Nanobody variants against the mutator protein MutT4 from Atribacterota

Target sequence (possibly one domain of MutT4): MNITNVQACGGIVRKFEGQNQYILLIRKKNSPLWTLPKGHQENHESDQETAIREVQEETGYQCNIEKTAGEIKFQYQKNGQSFFERVKYFVMIPENNINAFDTEEIEEVRWVEIKEAKNFLFYQNEKDLIQIIIEKKF

Starting nanobody: EVQLVESGGGLVQTGDSLRLSCAASGSDLRFSTMAWFRQAPGKQRELVARVDSDGIIIYADFAKVRFTISRDTAKQTVYLQMSSLRPEDTAVYYCAVGRAASAYWGQGTQVTVSS

Predicted complex (target, then binder):
Amino acid sequence: MNITNVQACGGIVRKFEGQNQYILLIRKKNSPLWTLPKGHQENHESDQETAIREVQEETGYQCNIEKTAGEIKFQYQKNGQSFFERVKYFVMIPENNINAFDTEEIEEVRWVEIKEAKNFLFYQNEKDLIQIIIEKKF
Amino acid sequence: EVQLVESGGGLVQTGDSLRLSCAASGSDLRFSTMAWFRQAPGKQRELVARVDSDGIIIYADFAKVRFTISRDTAKQTVYLQMSSLRPEDTAVYYCAVGRAASAYWGQGTQVTVSS
């Protein structure tokens, strides 16, 4: 009964234009699905460092963390091995766009109005997380 | 563990209708997004229609008038009713289900529309 624990971190990168709040979504190569940027934690990283690095790699934005947004947990199997993954999300503010995301893994990066994000996101846990931000005016 | 099996594809003529079905097994789909995607040769897979767990339906622009997505939660099945088919609708149609943190895909069913 081997369960491998995996830690990932991601970001809800946001900006405001007037009264409208926008968040950053990604779409991976060869996938039609939109998701929040996230990735696996590397050795010696804090959760915040992982989120900042993965968001920059996947979106090209250098960001500062504003606050913790929440955590998603799930189990899956790969090649007969069981995994337990935790993804911690942070609300983030972009400071700089170096306009260089990982084009080997990422097809598109898009700013989406937060009220419309549920129409892009496919995973229920991500939709639920965004809904909480909307409802509580994070 | 979630398995999706599409059916209902085939060769039809311009103007015909088809109903695609996607039966799911191995999981409870009441809290899932269910969707149809399509991929024509040499093109990227694109959304056709989706229905969320709360009943909200989104269609791609090309599908809004001619296609209808529905689901039967008791049978764990999602349908795509396609009307007024055109040759540009020729593609492999894939069923997809969005779970908590995972997406599951069927193997696809071919739809070919001849002139």

Numbering is sequential along each chain, with no antibody scheme applied. All structures and outcomes were computed, not measured, with each sequence change judged from its predicted interface.

The starting site centred on the target stretch from K118 to K127. Target F122 lay against binder T33, A35, F37 and A103, while target P32 and L33 met framework residues, including F37 and W105. In CDR2, R50 hydrogen-bonded to the target backbone at K118, N119 and L121, and D52 formed a salt bridge with target K127. CDR3 made backbone hydrogen bonds to target Q124 and N125 and reached target F74. Each variant was built on the best design so far, called the reference, and compared with it. All mutations were in the binder.

T33F+V97M+A103Y was predicted to be severely damaging. In the reference, T33 of CDR1 packed against target F122 and hydrogen-bonded to target K127, while A103 and, marginally, V97 of CDR3 also met F122. The variant could not be placed with confidence. Phenylalanine cannot supply threonine's hydroxyl, and three larger side chains may have crowded the target ring.

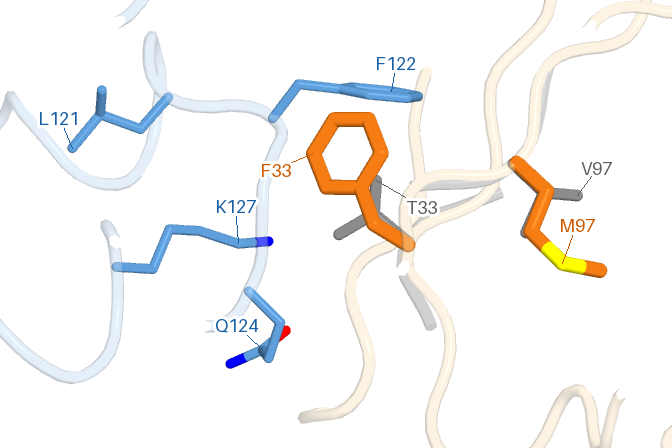
T33F and V97M overlaid on the reference pose near target F122 and K127, with old side chains gray, new ones orange and target residues blue. Each close-up shows one of several predicted models, with close polar atoms joined by dashes; the text follows the consensus of the predictions, so the two can differ.

Heavy damage was predicted for F31M+A96R+A101K+A103K. F31 had only grazed target Q124, A96 and A103 lay by target F122, and A101 rested on target F74. No reliable complex emerged. Three CDR3 alanines had become long, positive residues, which plausibly suited these aromatic surfaces poorly.

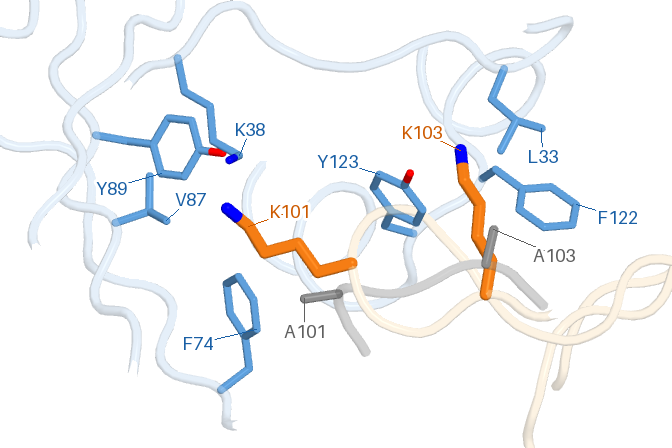
A101K and A103K overlaid on the reference pose near target K38, F74 and F122.

I58H+G98Q+A100Y+A101F was predicted to be very damaging. I58 of CDR2 had packed against target N119. In CDR3, G98 skimmed target F122, the A100 backbone bonded to target Q124 and N125, and A101 touched target F74. The variant's position was uncertain, perhaps because a loop lying so close to the target had little room for a glutamine and two aromatic rings.

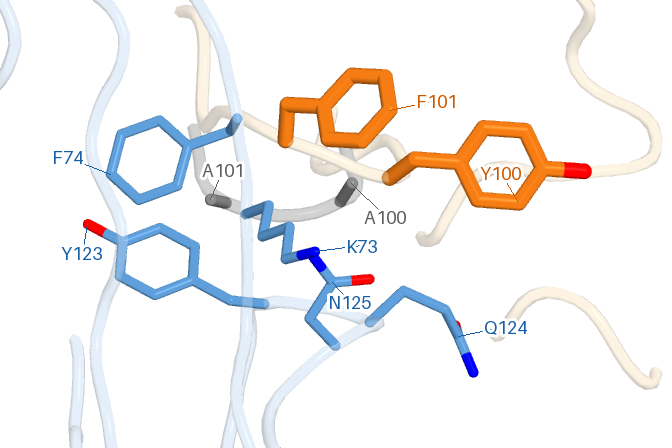
A101F and A100Y overlaid on the reference pose near target F74, Q124 and N125.

A101E+S102P+A103S, all in CDR3, was predicted to be strongly advantageous and became the reference. Where A101 had touched target F74, E101 formed a salt bridge with target K38 and packed against target Y123. S102 had hardly reached Y123, whereas P102 lay against target Y76. Position 103 exchanged its contact with target F122 for packing and a backbone hydrogen bond with Y123.

Neighbouring contacts shifted too. Binder T33 gained hydrogen bonds to the target F122 backbone and Q124, and binder S53 gained a backbone bond to Q124. Binder A35 lost its packing on F122, and A100 lost its backbone bonds but now met target F74. A complementary charge and a proline that stiffened the loop could both explain the gain, although no mutation was tested alone.

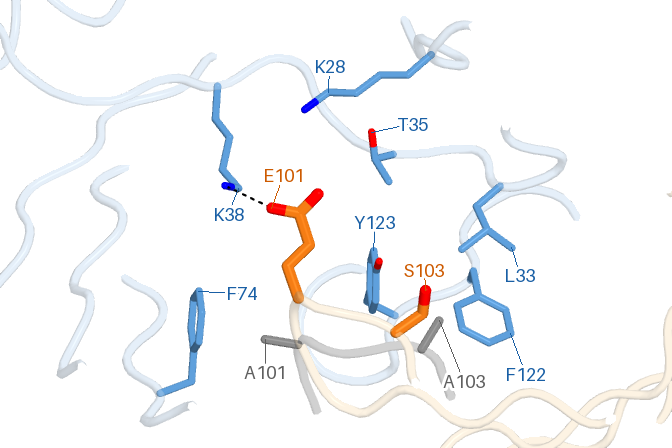
A101E and A103S beside target K38, F74, F122 and Y123.

For S32I+R50T+I58L+S103P, the prediction was severe damage. The nanobody adopted a different pose. I32 met target N30, where S32 had grazed target Q124. T50 lay against target L33, without the backbone bonds that R50 had made. L58 sat at target F74 and Y123, away from N119, and P103 sat at target P32, away from Y123. Threonine is too short to reproduce arginine's reach and proline has no backbone NH, so two anchors may have gone together.

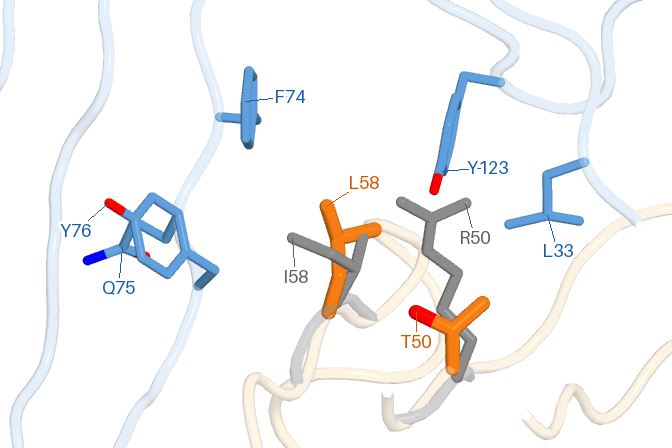
R50T and I58L near target L33, F74 and Y123, with the old binder laid onto the new pose.

I56V+P102Y+S103G was predicted to be highly damaging. I56 of CDR2 had made only a glancing contact with target K118, but P102 and S103 had held CDR3 against target Y76 and Y123. No dependable pose was found. Removing a proline and adding an adjacent glycine may have made the loop too flexible.

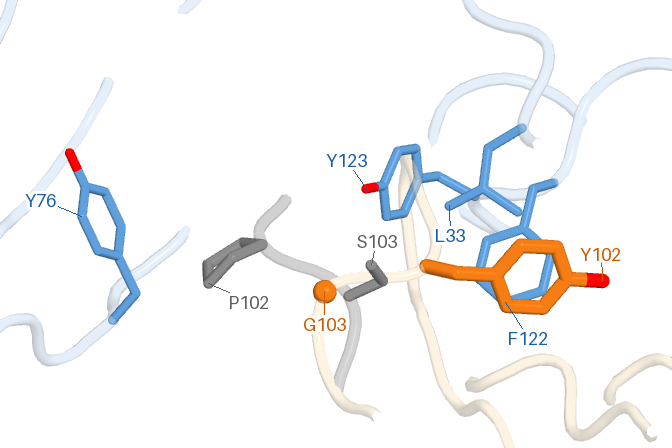
S103G and P102Y overlaid on the reference pose near target Y76 and Y123.

S53N+A100P+E101S came out as severely damaging in the prediction. S53 of CDR2 had hydrogen-bonded to target Q124, A100 had packed against target F74, and E101 had paired with target K38. The model gave no convincing placement. Serine cannot form that salt bridge, and a second proline could have distorted CDR3.

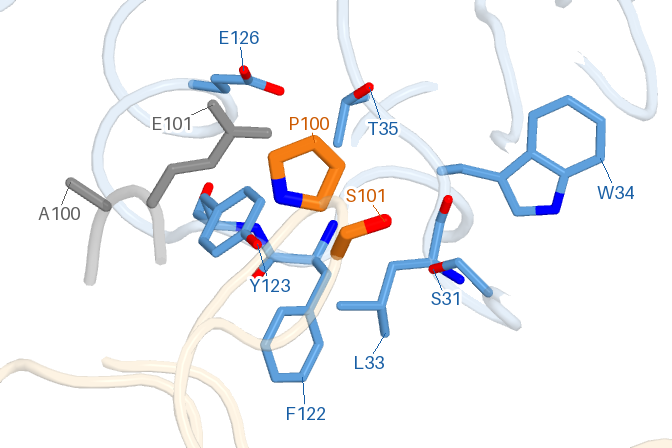
E101S and A100P overlaid on the reference pose near target L33, T35 and Y123.

R50Y+A96K+V97L was predicted to do major damage. A96 and V97 had been at the fringe of target F122, whereas R50 bonded to the target backbone at K118, N119 and L121. The complex was left undefined. Arginine can donate hydrogen bonds to several carbonyls at once, which tyrosine cannot, and that ability may have outweighed its closeness to the like-charged target K127.

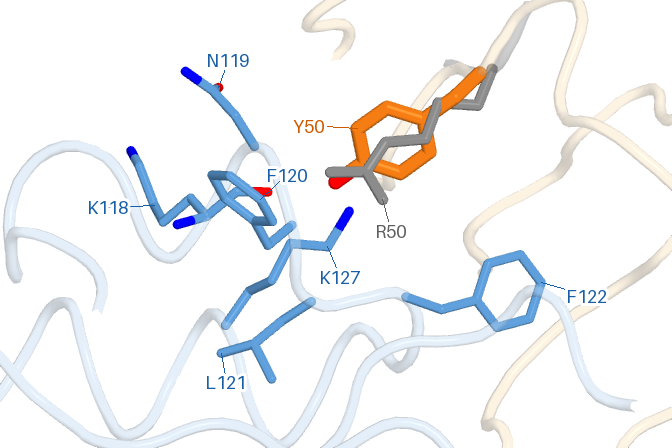
R50Y overlaid on the reference pose near target K118, N119, L121 and K127.

The predicted effect of I58R+A100G+E101A was also very damaging. The original side chains had met target N119, F74 and K38, respectively, and the variant had no trustworthy pose. Alanine at 101 had been compatible with the starting complex, so loss of the salt bridge may not have been the whole explanation. The flexible glycine or the added positive charge could have contributed.

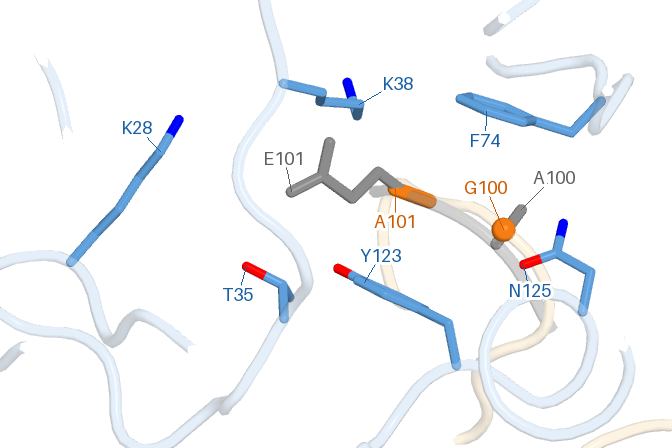
E101A and A100G with target K38, F74 and Y123.

T33S+R99S+P102D+S103P was predicted to be severely damaging. T33 had combined packing on target F122 with several hydrogen bonds, the R99 backbone bonded to target Q124 and N125, and P102 and S103 met target Y76 and Y123. The prediction did not settle on a complex. Serine kept the hydroxyl at 33 but lacked the methyl group, and moving the proline along by one position probably reshaped CDR3.

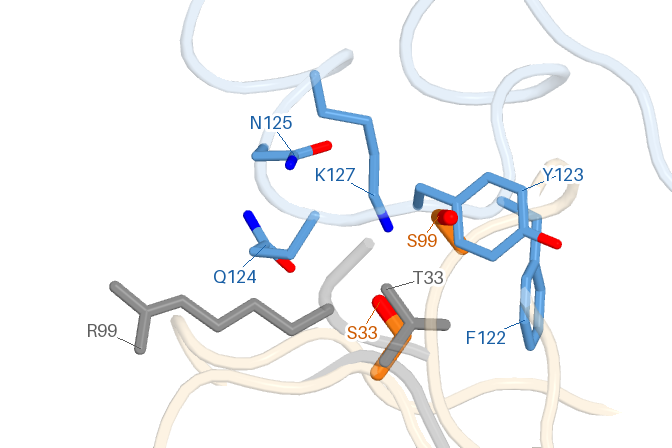
T33S and R99S overlaid on the reference pose near target F122, Q124, N125 and K127.

With R99G+E101L+P102D, predicted damage was again large, and the pose was unreliable. Glycine could in principle keep the backbone bonds of R99, though with more freedom to move. Leucine could not pair with target K38, and aspartate put a charge where proline had packed against target Y76.

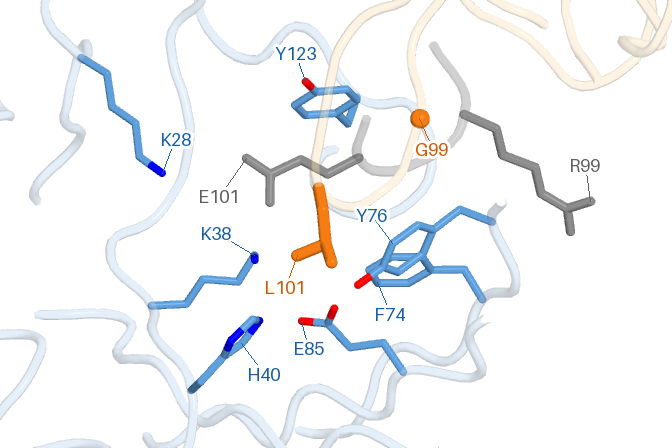
E101L and R99G overlaid on the reference pose near target K38, F74, Y76 and Y123.

D28T+I56L+I58L+A100S was predicted to be advantageous and was carried forward as the reference. Position 28 in CDR1 had no stable target contact before or after. L56 packed against target K118, which I56 had only brushed, perhaps because leucine's branching better fitted the aliphatic part of the lysine. L58 kept the contact with target N119, and S100 kept that with target F74. The closer K118 contact was a plausible but unisolated cause. I58L had also appeared in an earlier variant that changed pose, so a failed combination did not rule out each of its members.

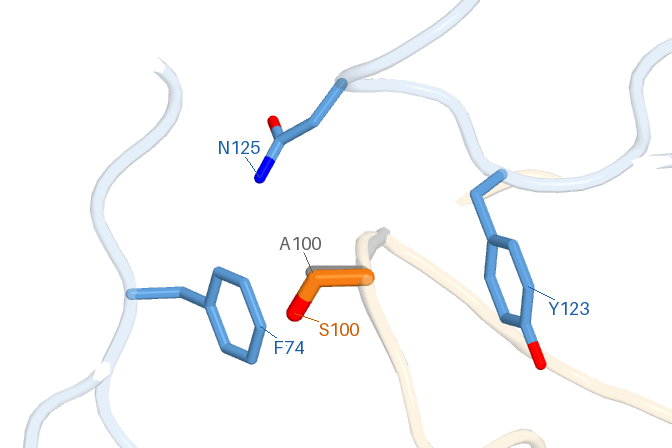
A100S beside target F74, Y123 and N125.

T33S+L56S+V97I+Y104V was predicted to be highly damaging. V97 and Y104 of CDR3 had only light contact with target F122 and Y76, and the variant could not be positioned reliably. The two serines removed nonpolar bulk where T33 had met F122 and L56 had met target K118, which may have loosened both CDR1 and CDR2.

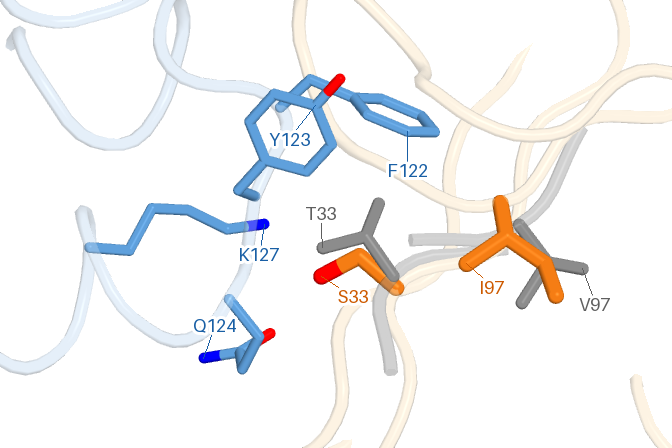
T33S and V97I overlaid on the reference pose near target F122, Q124 and K127.

Severe damage was the prediction for T33R+L58D+S103I. No credible pose replaced the reference contacts with target F122, N119 and Y123. Arginine at 33 would bring bulk and positive charge close to target K127. Aspartate removed a nonpolar contact at 58, and isoleucine may have been too large for the space that S103 occupied against Y123.

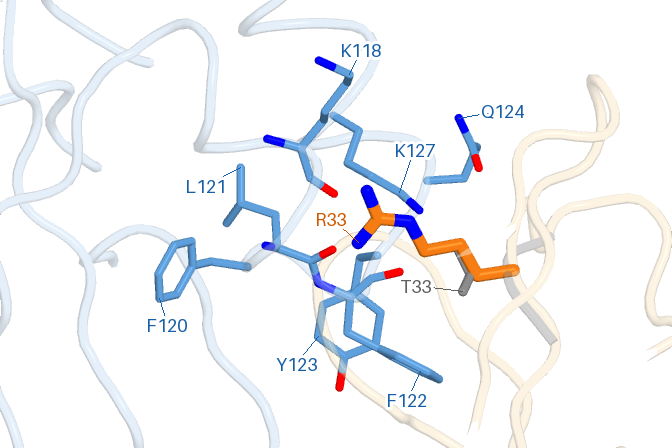
T33R overlaid on the reference pose near target F122, Q124 and K127.

T33V+R50L+E101N+S103F was predicted to be very damaging. The nanobody moved to another pose, with V33 and F103 against target P32 and L50 against target L33 and F122. N101 only skirted target R27, S31 and P32. The hydrogen bonds and salt bridge made by the four original residues were gone. This suggested that polar contacts set the binder's orientation and that added hydrophobic surface did not compensate for them.

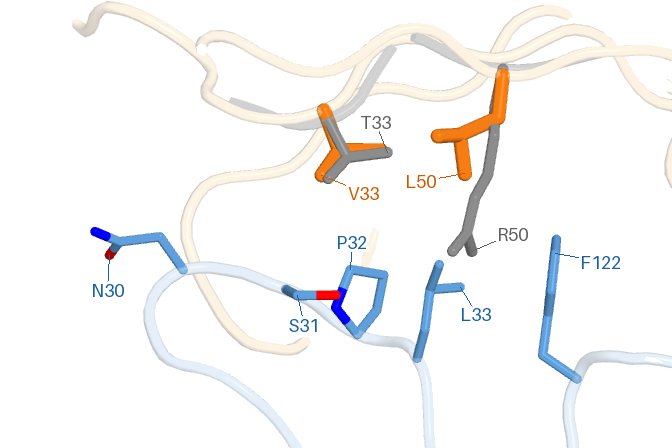
R50L and T33V near target P32, L33 and F122, with the old binder laid onto the new pose.

L29F+R30T+G98A was predicted to be advantageous and became the reference. Positions 29 and 30 in CDR1 made no lasting target contact in either design. G98 had scarcely touched target F122, Y123 and Q124, whereas A98 packed against both aromatic rings. Binder A35 and F37 gained packing on F122 and binder S32 on Q124, while T33 and S53 lost interactions with Q124. The methyl group may have filled a small gap, one possibly too tight for the glutamine tried earlier. An indirect effect of the CDR1 mutations could not be excluded.

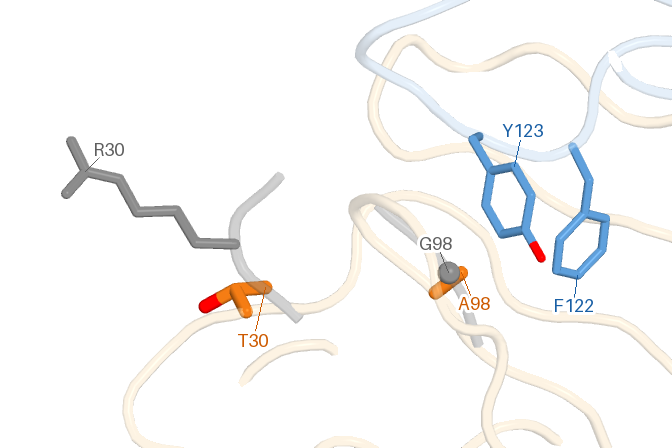
G98A and R30T, shown with target F122 and Y123.

This was the best design overall, with a confidently modelled interface and a large predicted advantage over the start. It carried D28T+L29F+R30T+I56L+I58L+G98A+A100S+A101E+S102P+A103S.

Final nanobody: EVQLVESGGGLVQTGDSLRLSCAASGSTFTFSTMAWFRQAPGKQRELVARVDSDGLILYADFAKVRFTISRDTAKQTVYLQMSSLRPEDTAVYYCAVARSEPSYWGQGTQVTVSS

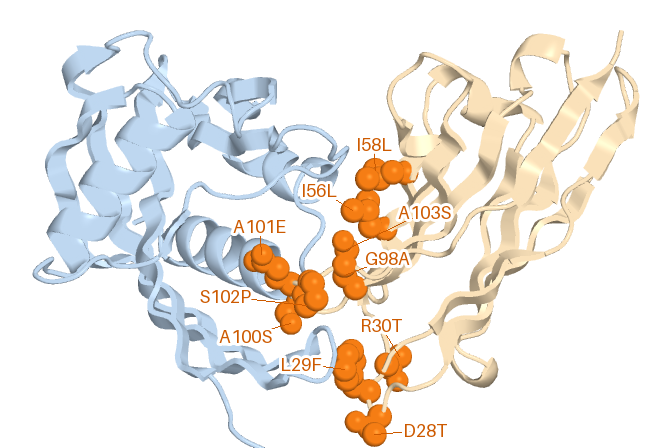
The whole final complex, with the target pale blue, the binder pale orange and side chains that differ from the start as orange spheres.

The predictions favored small side chains around target F122 and Y123: threonine at binder 33, alanine at 35 and 98, and serine at 103, with framework F37 and W105 covering target P32 and L33. They favored polar anchors around that core, namely binder R50 for the target backbone at K118 and L121, D52 and T33 for target K127, E101 for target K38, and the R99 backbone for target Q124. At the edges, the preferred binder residues were leucines at 56 and 58 against target K118 and N119, a small serine at 100 against target F74, and proline at 102 against target Y76.

The predictions argued against bulky or positive replacements at the small CDR3 positions, new glycines in that loop, and any of the tested replacements of T33, R50, E101, P102 or S103. Because every variant combined several mutations, these preferences are firmer as a pattern than for any single residue.